# Shaping a minibinder for an RNA polymerase alpha domain

The target is a Bacteroidota protein containing an RNA polymerase alpha subunit C-terminal domain; the sequence may be just one domain of it. The site is mostly helical, mixing hydrophobic and charged side chains, and two helices of a 90-residue binder lie against it.

Target: MQDPEYILQLGLAELTASDLFKNTALAMGFENLGEMLQVKIIEMQNLEGFTFRWLEDYMQVLERYGLLDRV

Starting binder: MSRAARRRVRTLEIALSESPNLARGFLKMLIEDAIELGATPEESEVLRELSELIDEIANNIDDPEEIAEKFLEILARINAIYERVERRRQ

Co-folded model of the target and the binder:
């Protein structure tokens, strides 16, 4: 089992990801990927800035860090 | 299958586990994205027909497992077009 505690707690601004992904996730109120993984996608739809294109960006970030299996 | 295609399958599976309507929205975004990335007129017509089929499935099938199976089949067709578009872009 992989548990990359460092990445899950890393501040969103520090991730290797597009500025659009990072700025949107921060505006939604998230501090790190660990917090985002606790929220269902259907709940994220209610947050300002959500789009399905942003969702694809989010999934791409999770793939980059090996976290897709955590969702 | 490419990493992107596998990620889209995983994303659809996640969406389906939460709501058929979430899954429908994701598939429709992928269709729009493929058209914007450079699908040919012929590919775009297929994608628009798939968009209509997505709505027909969601409106006429009640069984969540049957919806999931059909949406995954549609995603396979969308992914095939995506890979052709990506190959043309190199």
């Amino acid at each position: 089992m992989q548990d990359p505690e460092y990445i899950l707690q890393l501040g969103l601004a520090e991730l290797t990801a597009s500025d659009l992904f990072k700025n949107t996730a921060l505006a939604m109120g998230f501090e790190n990927l660990g917090e985002m993984l606790q929220v269902k996608i259907i709940e994220m739809q209610n947050l300002e800035g959500f789009t399905f294109r942003w969702l694809e960006d989010y999934m791409q970030v999770l793939e980059r860090y090996g976290l897709l299996d955590r969702v | 299958m490419s990493r992107a295609a596998r990620r889209r399958v995983r994303t659809l599976e996640i969406a389906l586990s939460e709501s058929p309507n979430l899954a429908r929205g994701f598939l429709k975004m992928l269709i729009e994205d493929a058209i914007e990335l450079g699908a040919t007129p012929e590919e775009s017509e297929v994608l628009r027909e798939l968009s209509e089929l997505i709505d027909e499935i969601a409106n006429n099938i009640d069984d969540p497992e049957e919806i999931a199976e059909k949406f995954l089949e549609i995603l396979a067709r969308i992914n095939a077009i995506y890979e052709r578009v990506e190959r043309r872009r190199q």

Every structure and outcome here comes from computer prediction, and nothing is measured in a lab. Each trial changes one binder residue in the template, the best design so far.

## Trial 1: E18N

Problem: E18, in helix 1, rests against target K40 and I41 and hydrogen-bonds to the backbone of I41 and I42. Does E18N improve predicted affinity?

Solution: No, predicted affinity is far poorer. The binder has no reliable modelled placement. Asparagine may be too short to reach that backbone.

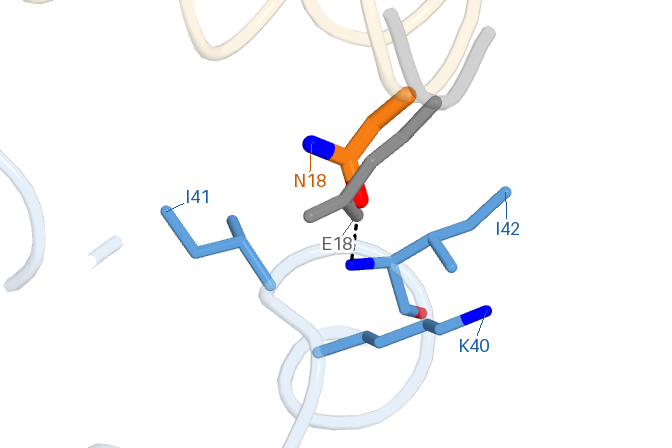
E18N near target K40, I41 and I42, with the old side chain gray, the new one orange and target residues blue. Only one of the repeated predictions is pictured each time, with dashes for its possible hydrogen bonds; the description keeps to bonds found in a majority of the models.

## Trial 2: F26W

Problem: F26, in helix 2, contacts target F52. Should the F26W variant be expected to bind worse than the template?

Solution: No, it is predicted to bind better, and becomes the template. Tryptophan keeps F52, reaches target L55 and hydrogen-bonds to E56. Its larger ring and NH group probably suit this border between oily and acidic surface.

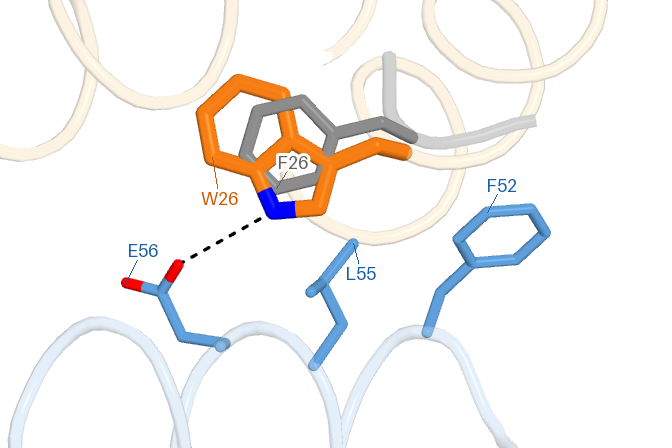
F26W beside target F52, L55 and E56.

## Trial 3: A15L

Problem: A15, in helix 1, makes no consistent target contact. Weaker or stronger in prediction: the binder with A15L?

Solution: Stronger, so the template now carries F26W and A15L. Leucine meets target I41 and L55, probably filling a hydrophobic gap that alanine leaves open.

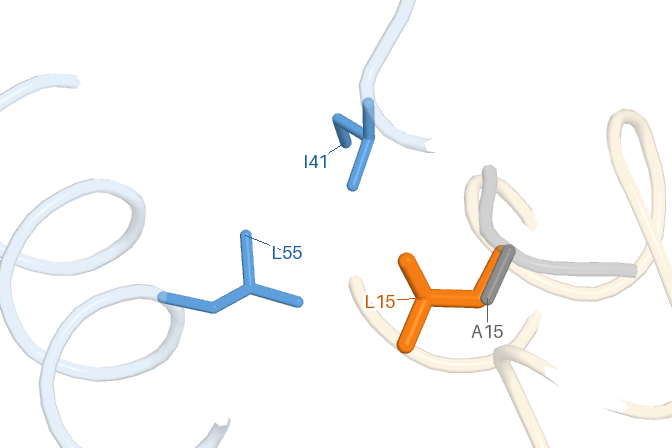
A15L with target I41 and L55.

## Trial 4: S19L

Problem: S19, in a binder loop, only grazes target I42. How does S19L affect modelled recognition?

Solution: Recognition suffers greatly. Leucine contacts target I41, I42 and Q45, but binder L15 loses I41 and L55, and E18 stops packing against I41. The added bulk seems to displace its neighbours.

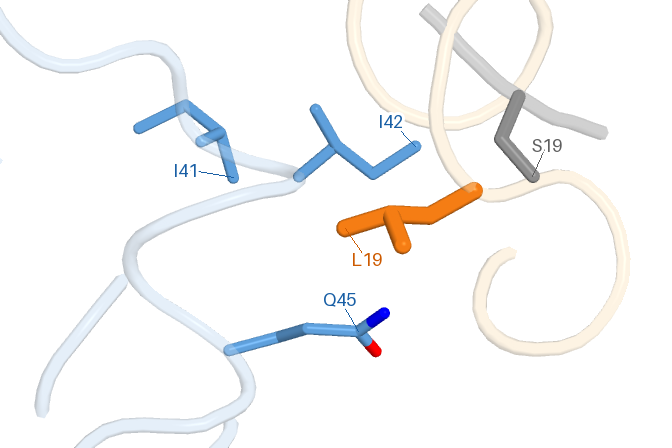
S19L near target I41, I42 and Q45.

## Trial 5: R8E

Problem: R8, in helix 1, just brushes target E56. Does R8E give better predicted affinity than the template has?

Solution: No, much poorer. Glutamate puts a negative charge near E56, so repulsion is the likely cause.

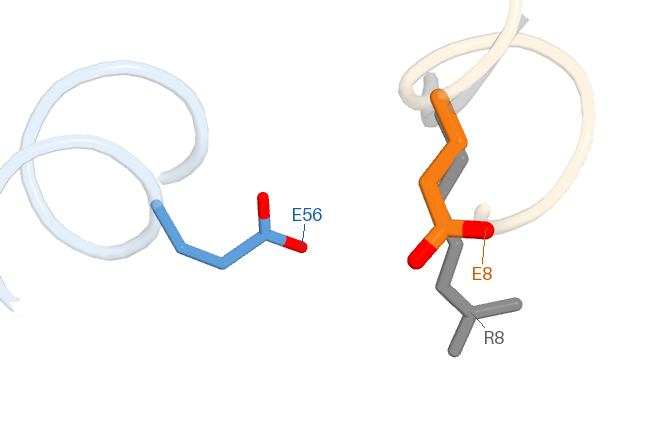
R8E beside target E56.

## Trial 6: I14W

Problem: I14, in helix 1, leans on target V71. Is the I14W variant predicted to bind worse?

Solution: Yes, worse than the template. Tryptophan touches target I41, Y58, M59 and V71, while binder M29 loses target R53. The large ring may shift the binder, though the contacts give no clear explanation.

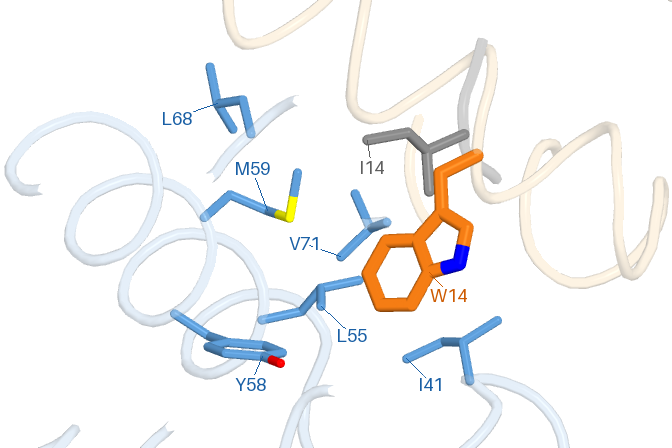
I14W among target I41, Y58, M59 and V71.

## Trial 7: L22K

Problem: L22, in helix 2, nestles among target I41, I42, Q45 and F52. Weaker or stronger in prediction: the binder with L22K?

Solution: Far weaker. Lysine keeps only Q45, with a hydrogen bond, and binder L15 and E18 lose packing against target I41. A charge probably sits poorly in this largely hydrophobic pocket.

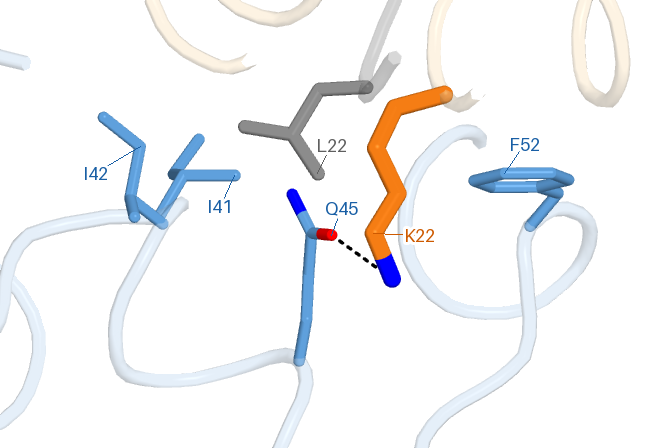
L22K with target I41, I42, Q45 and F52.

## Trial 8: L22M

Problem: The template keeps L22 in that same pocket. What does L22M do to modelled recognition?

Solution: Recognition suffers. Methionine retains leucine's partners and adds target F50, but its flexible, unbranched chain may fit less snugly.

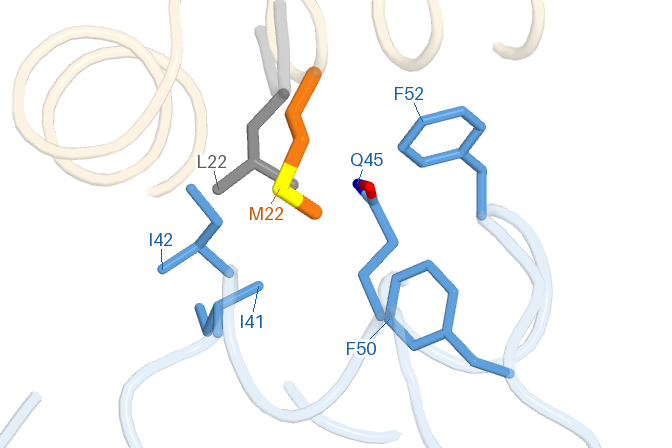
L22M with target I41, I42, Q45, F50 and F52.

## Trial 9: L22F

Problem: L22 again starts against target I41, I42, Q45 and F52. Does L22F raise predicted affinity?

Solution: No, it falls sharply. Phenylalanine reaches the same residues as methionine, but binder R3 loses its salt bridge to target E63, and M29 loses target R53. The rigid ring may be too bulky, suggesting that shape matters alongside hydrophobicity.

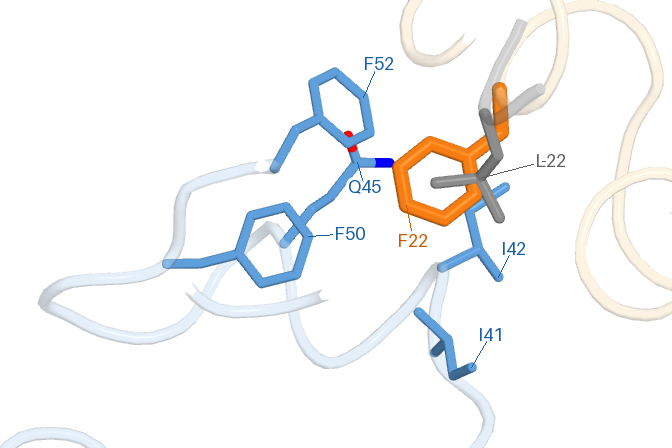
L22F with target I41, I42, Q45, F50 and F52.

## Trial 10: E18Q

Problem: E18 lies against target K40 and I41 and bonds to the I41 and I42 backbone. Should we expect the E18Q variant to bind worse?

Solution: No, predicted binding is about the same, and the template keeps E18. Glutamine loses the packing but preserves both backbone hydrogen bonds. Set beside E18N, this suggests that reach matters more than charge.

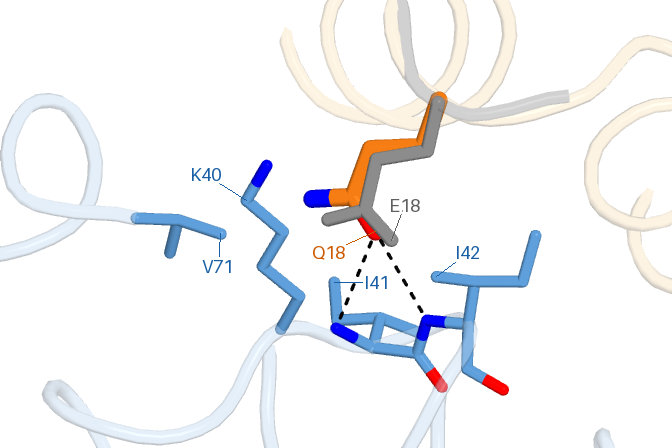
E18Q near target K40, I41 and I42.

## Trial 11: L15M

Problem: L15, in helix 1, sits against target I41 and L55. Weaker or stronger in prediction: the binder with L15M?

Solution: Much weaker. Methionine touches the same residues, so contacts do not explain the drop. Leucine's branched shape may fit more closely.

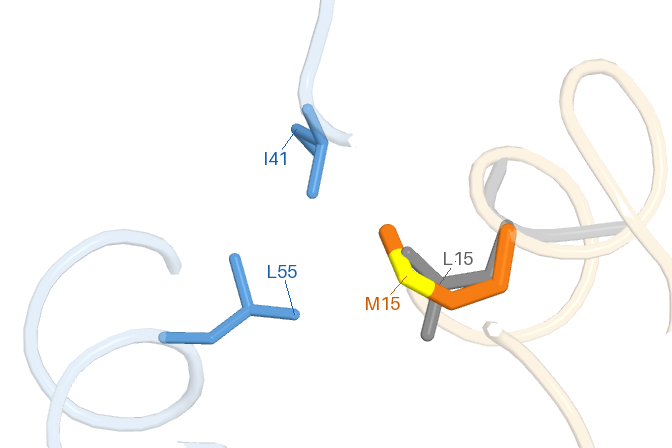
L15M with target I41 and L55.

## Trial 12: T11I

Problem: T11, in helix 1, contacts target M59. How does modelled recognition respond to T11I?

Solution: It suffers badly. Isoleucine still meets M59, leaving the cause unclear. The position may need threonine's smaller size or its hydroxyl.

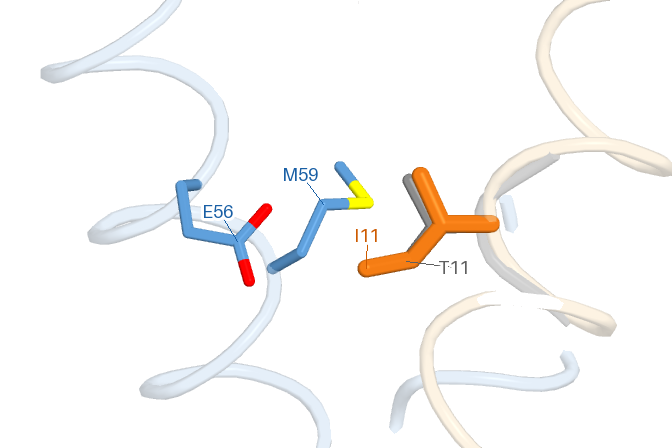
T11I near target E56 and M59.

## Trial 13: G25V

Problem: G25, in helix 2, scarcely reaches target F52. Does G25V bring better predicted affinity?

Solution: No, poorer. Valine presses against F52, while binder R7 loses a salt bridge to target E56. The helix may need to lie close here, leaving little room for a branched side chain.

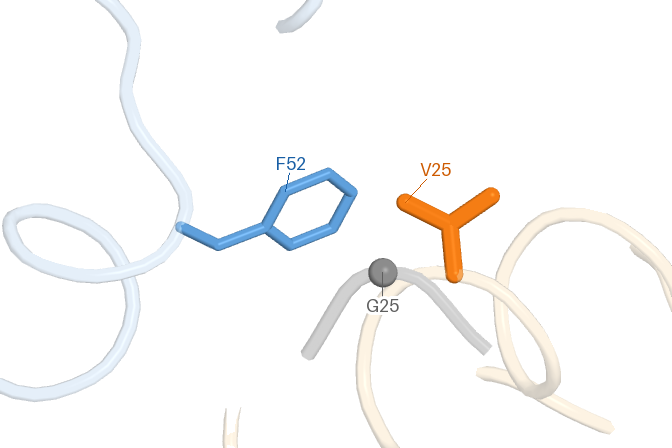
G25V beside target F52.

## Trial 14: L15Y

Problem: L15 spans target I41 and L55. Would the L15Y variant be expected to bind worse than the template?

Solution: Yes, far worse. Tyrosine keeps both and adds target F52, but binder E18 loses target K40 and its I41 backbone bond, and T11 loses target M59. The ring probably wedges neighbouring contacts apart.

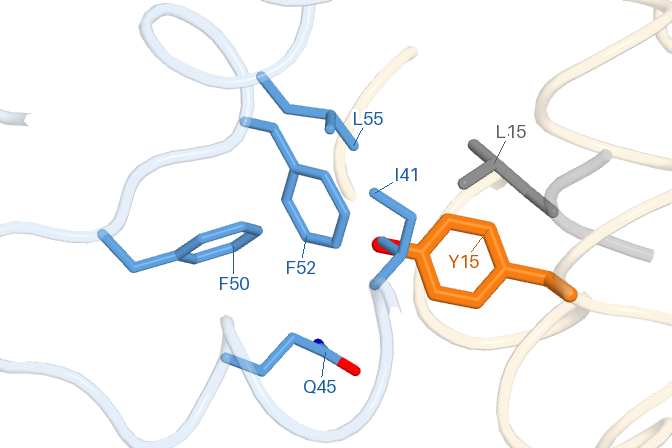
L15Y among target I41, F52 and L55.

## Trial 15: L15R

Problem: The template still has L15 against target I41 and L55. Weaker or stronger in prediction: the binder with L15R?

Solution: Far weaker, with no dependable binding arrangement emerging. A long, charged side chain likely fits poorly in this hydrophobic gap.

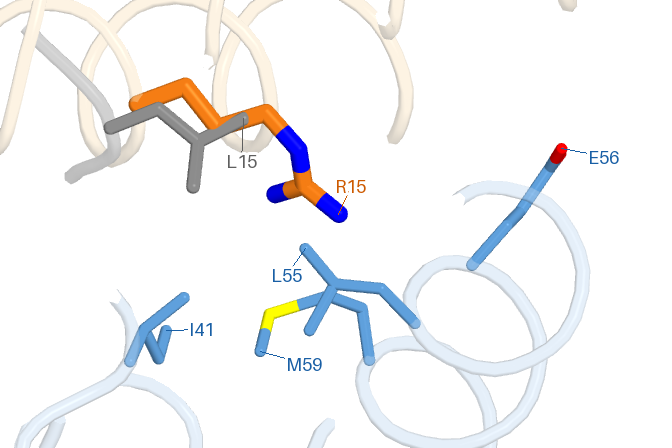
L15R near target I41, L55, E56 and M59.

## Trial 16: M29H

Problem: M29, in helix 2, lies across target F52, R53 and E56. What is the effect of M29H on modelled recognition?

Solution: Recognition looks essentially unchanged, and M29 stays. Histidine keeps F52 and R53, although binder R3 and R7 lose salt bridges to target E63 and E56, respectively. This position appears to tolerate a polar ring.

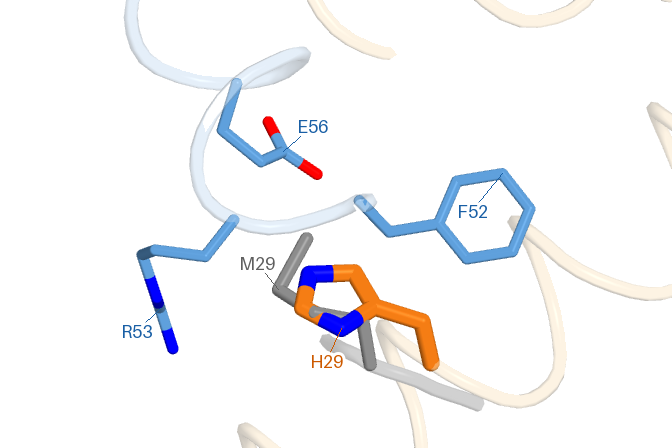
M29H with target F52, R53 and E56.

## What this target wants

The best design carries A15L and F26W. Its modelled interface is confident, and it is predicted to bind far better than the starting binder.

Final binder: MSRAARRRVRTLEILLSESPNLARGWLKMLIEDAIELGATPEESEVLRELSELIDEIANNIDDPEEIAEKFLEILARINAIYERVERRRQ

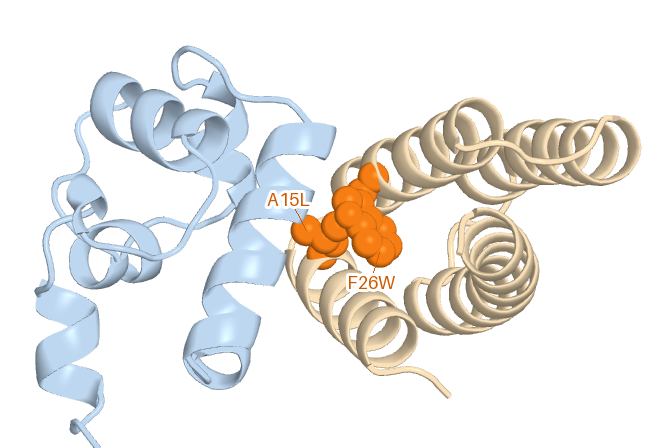
The final complex, with the target pale blue, the binder pale orange and the A15L and F26W side chains as orange spheres.

The predictions favor leucine at binder positions 15 and 22, against the hydrophobic patch of target I41, I42, F52 and L55. Methionine, aromatic and charged replacements fare worse at both. Position 26 favors tryptophan, which contacts target F52 and hydrogen-bonds to E56. Position 18 favors glutamate or glutamine, long enough to bond to the target's I41 and I42 backbone, while position 29 accepts methionine or histidine.

Around this core, binder R3 and R7 pair with target E63, R7 also with E56, and binder D33 with target R53, though no trial changes these positions.

The predictions argue against a negative charge at binder position 8, near target E56, and against the bulkier residues tried at 11, 14, 19 and 25. Touching more of the target is no guarantee of improvement: added bulk appears to pay only where it has room.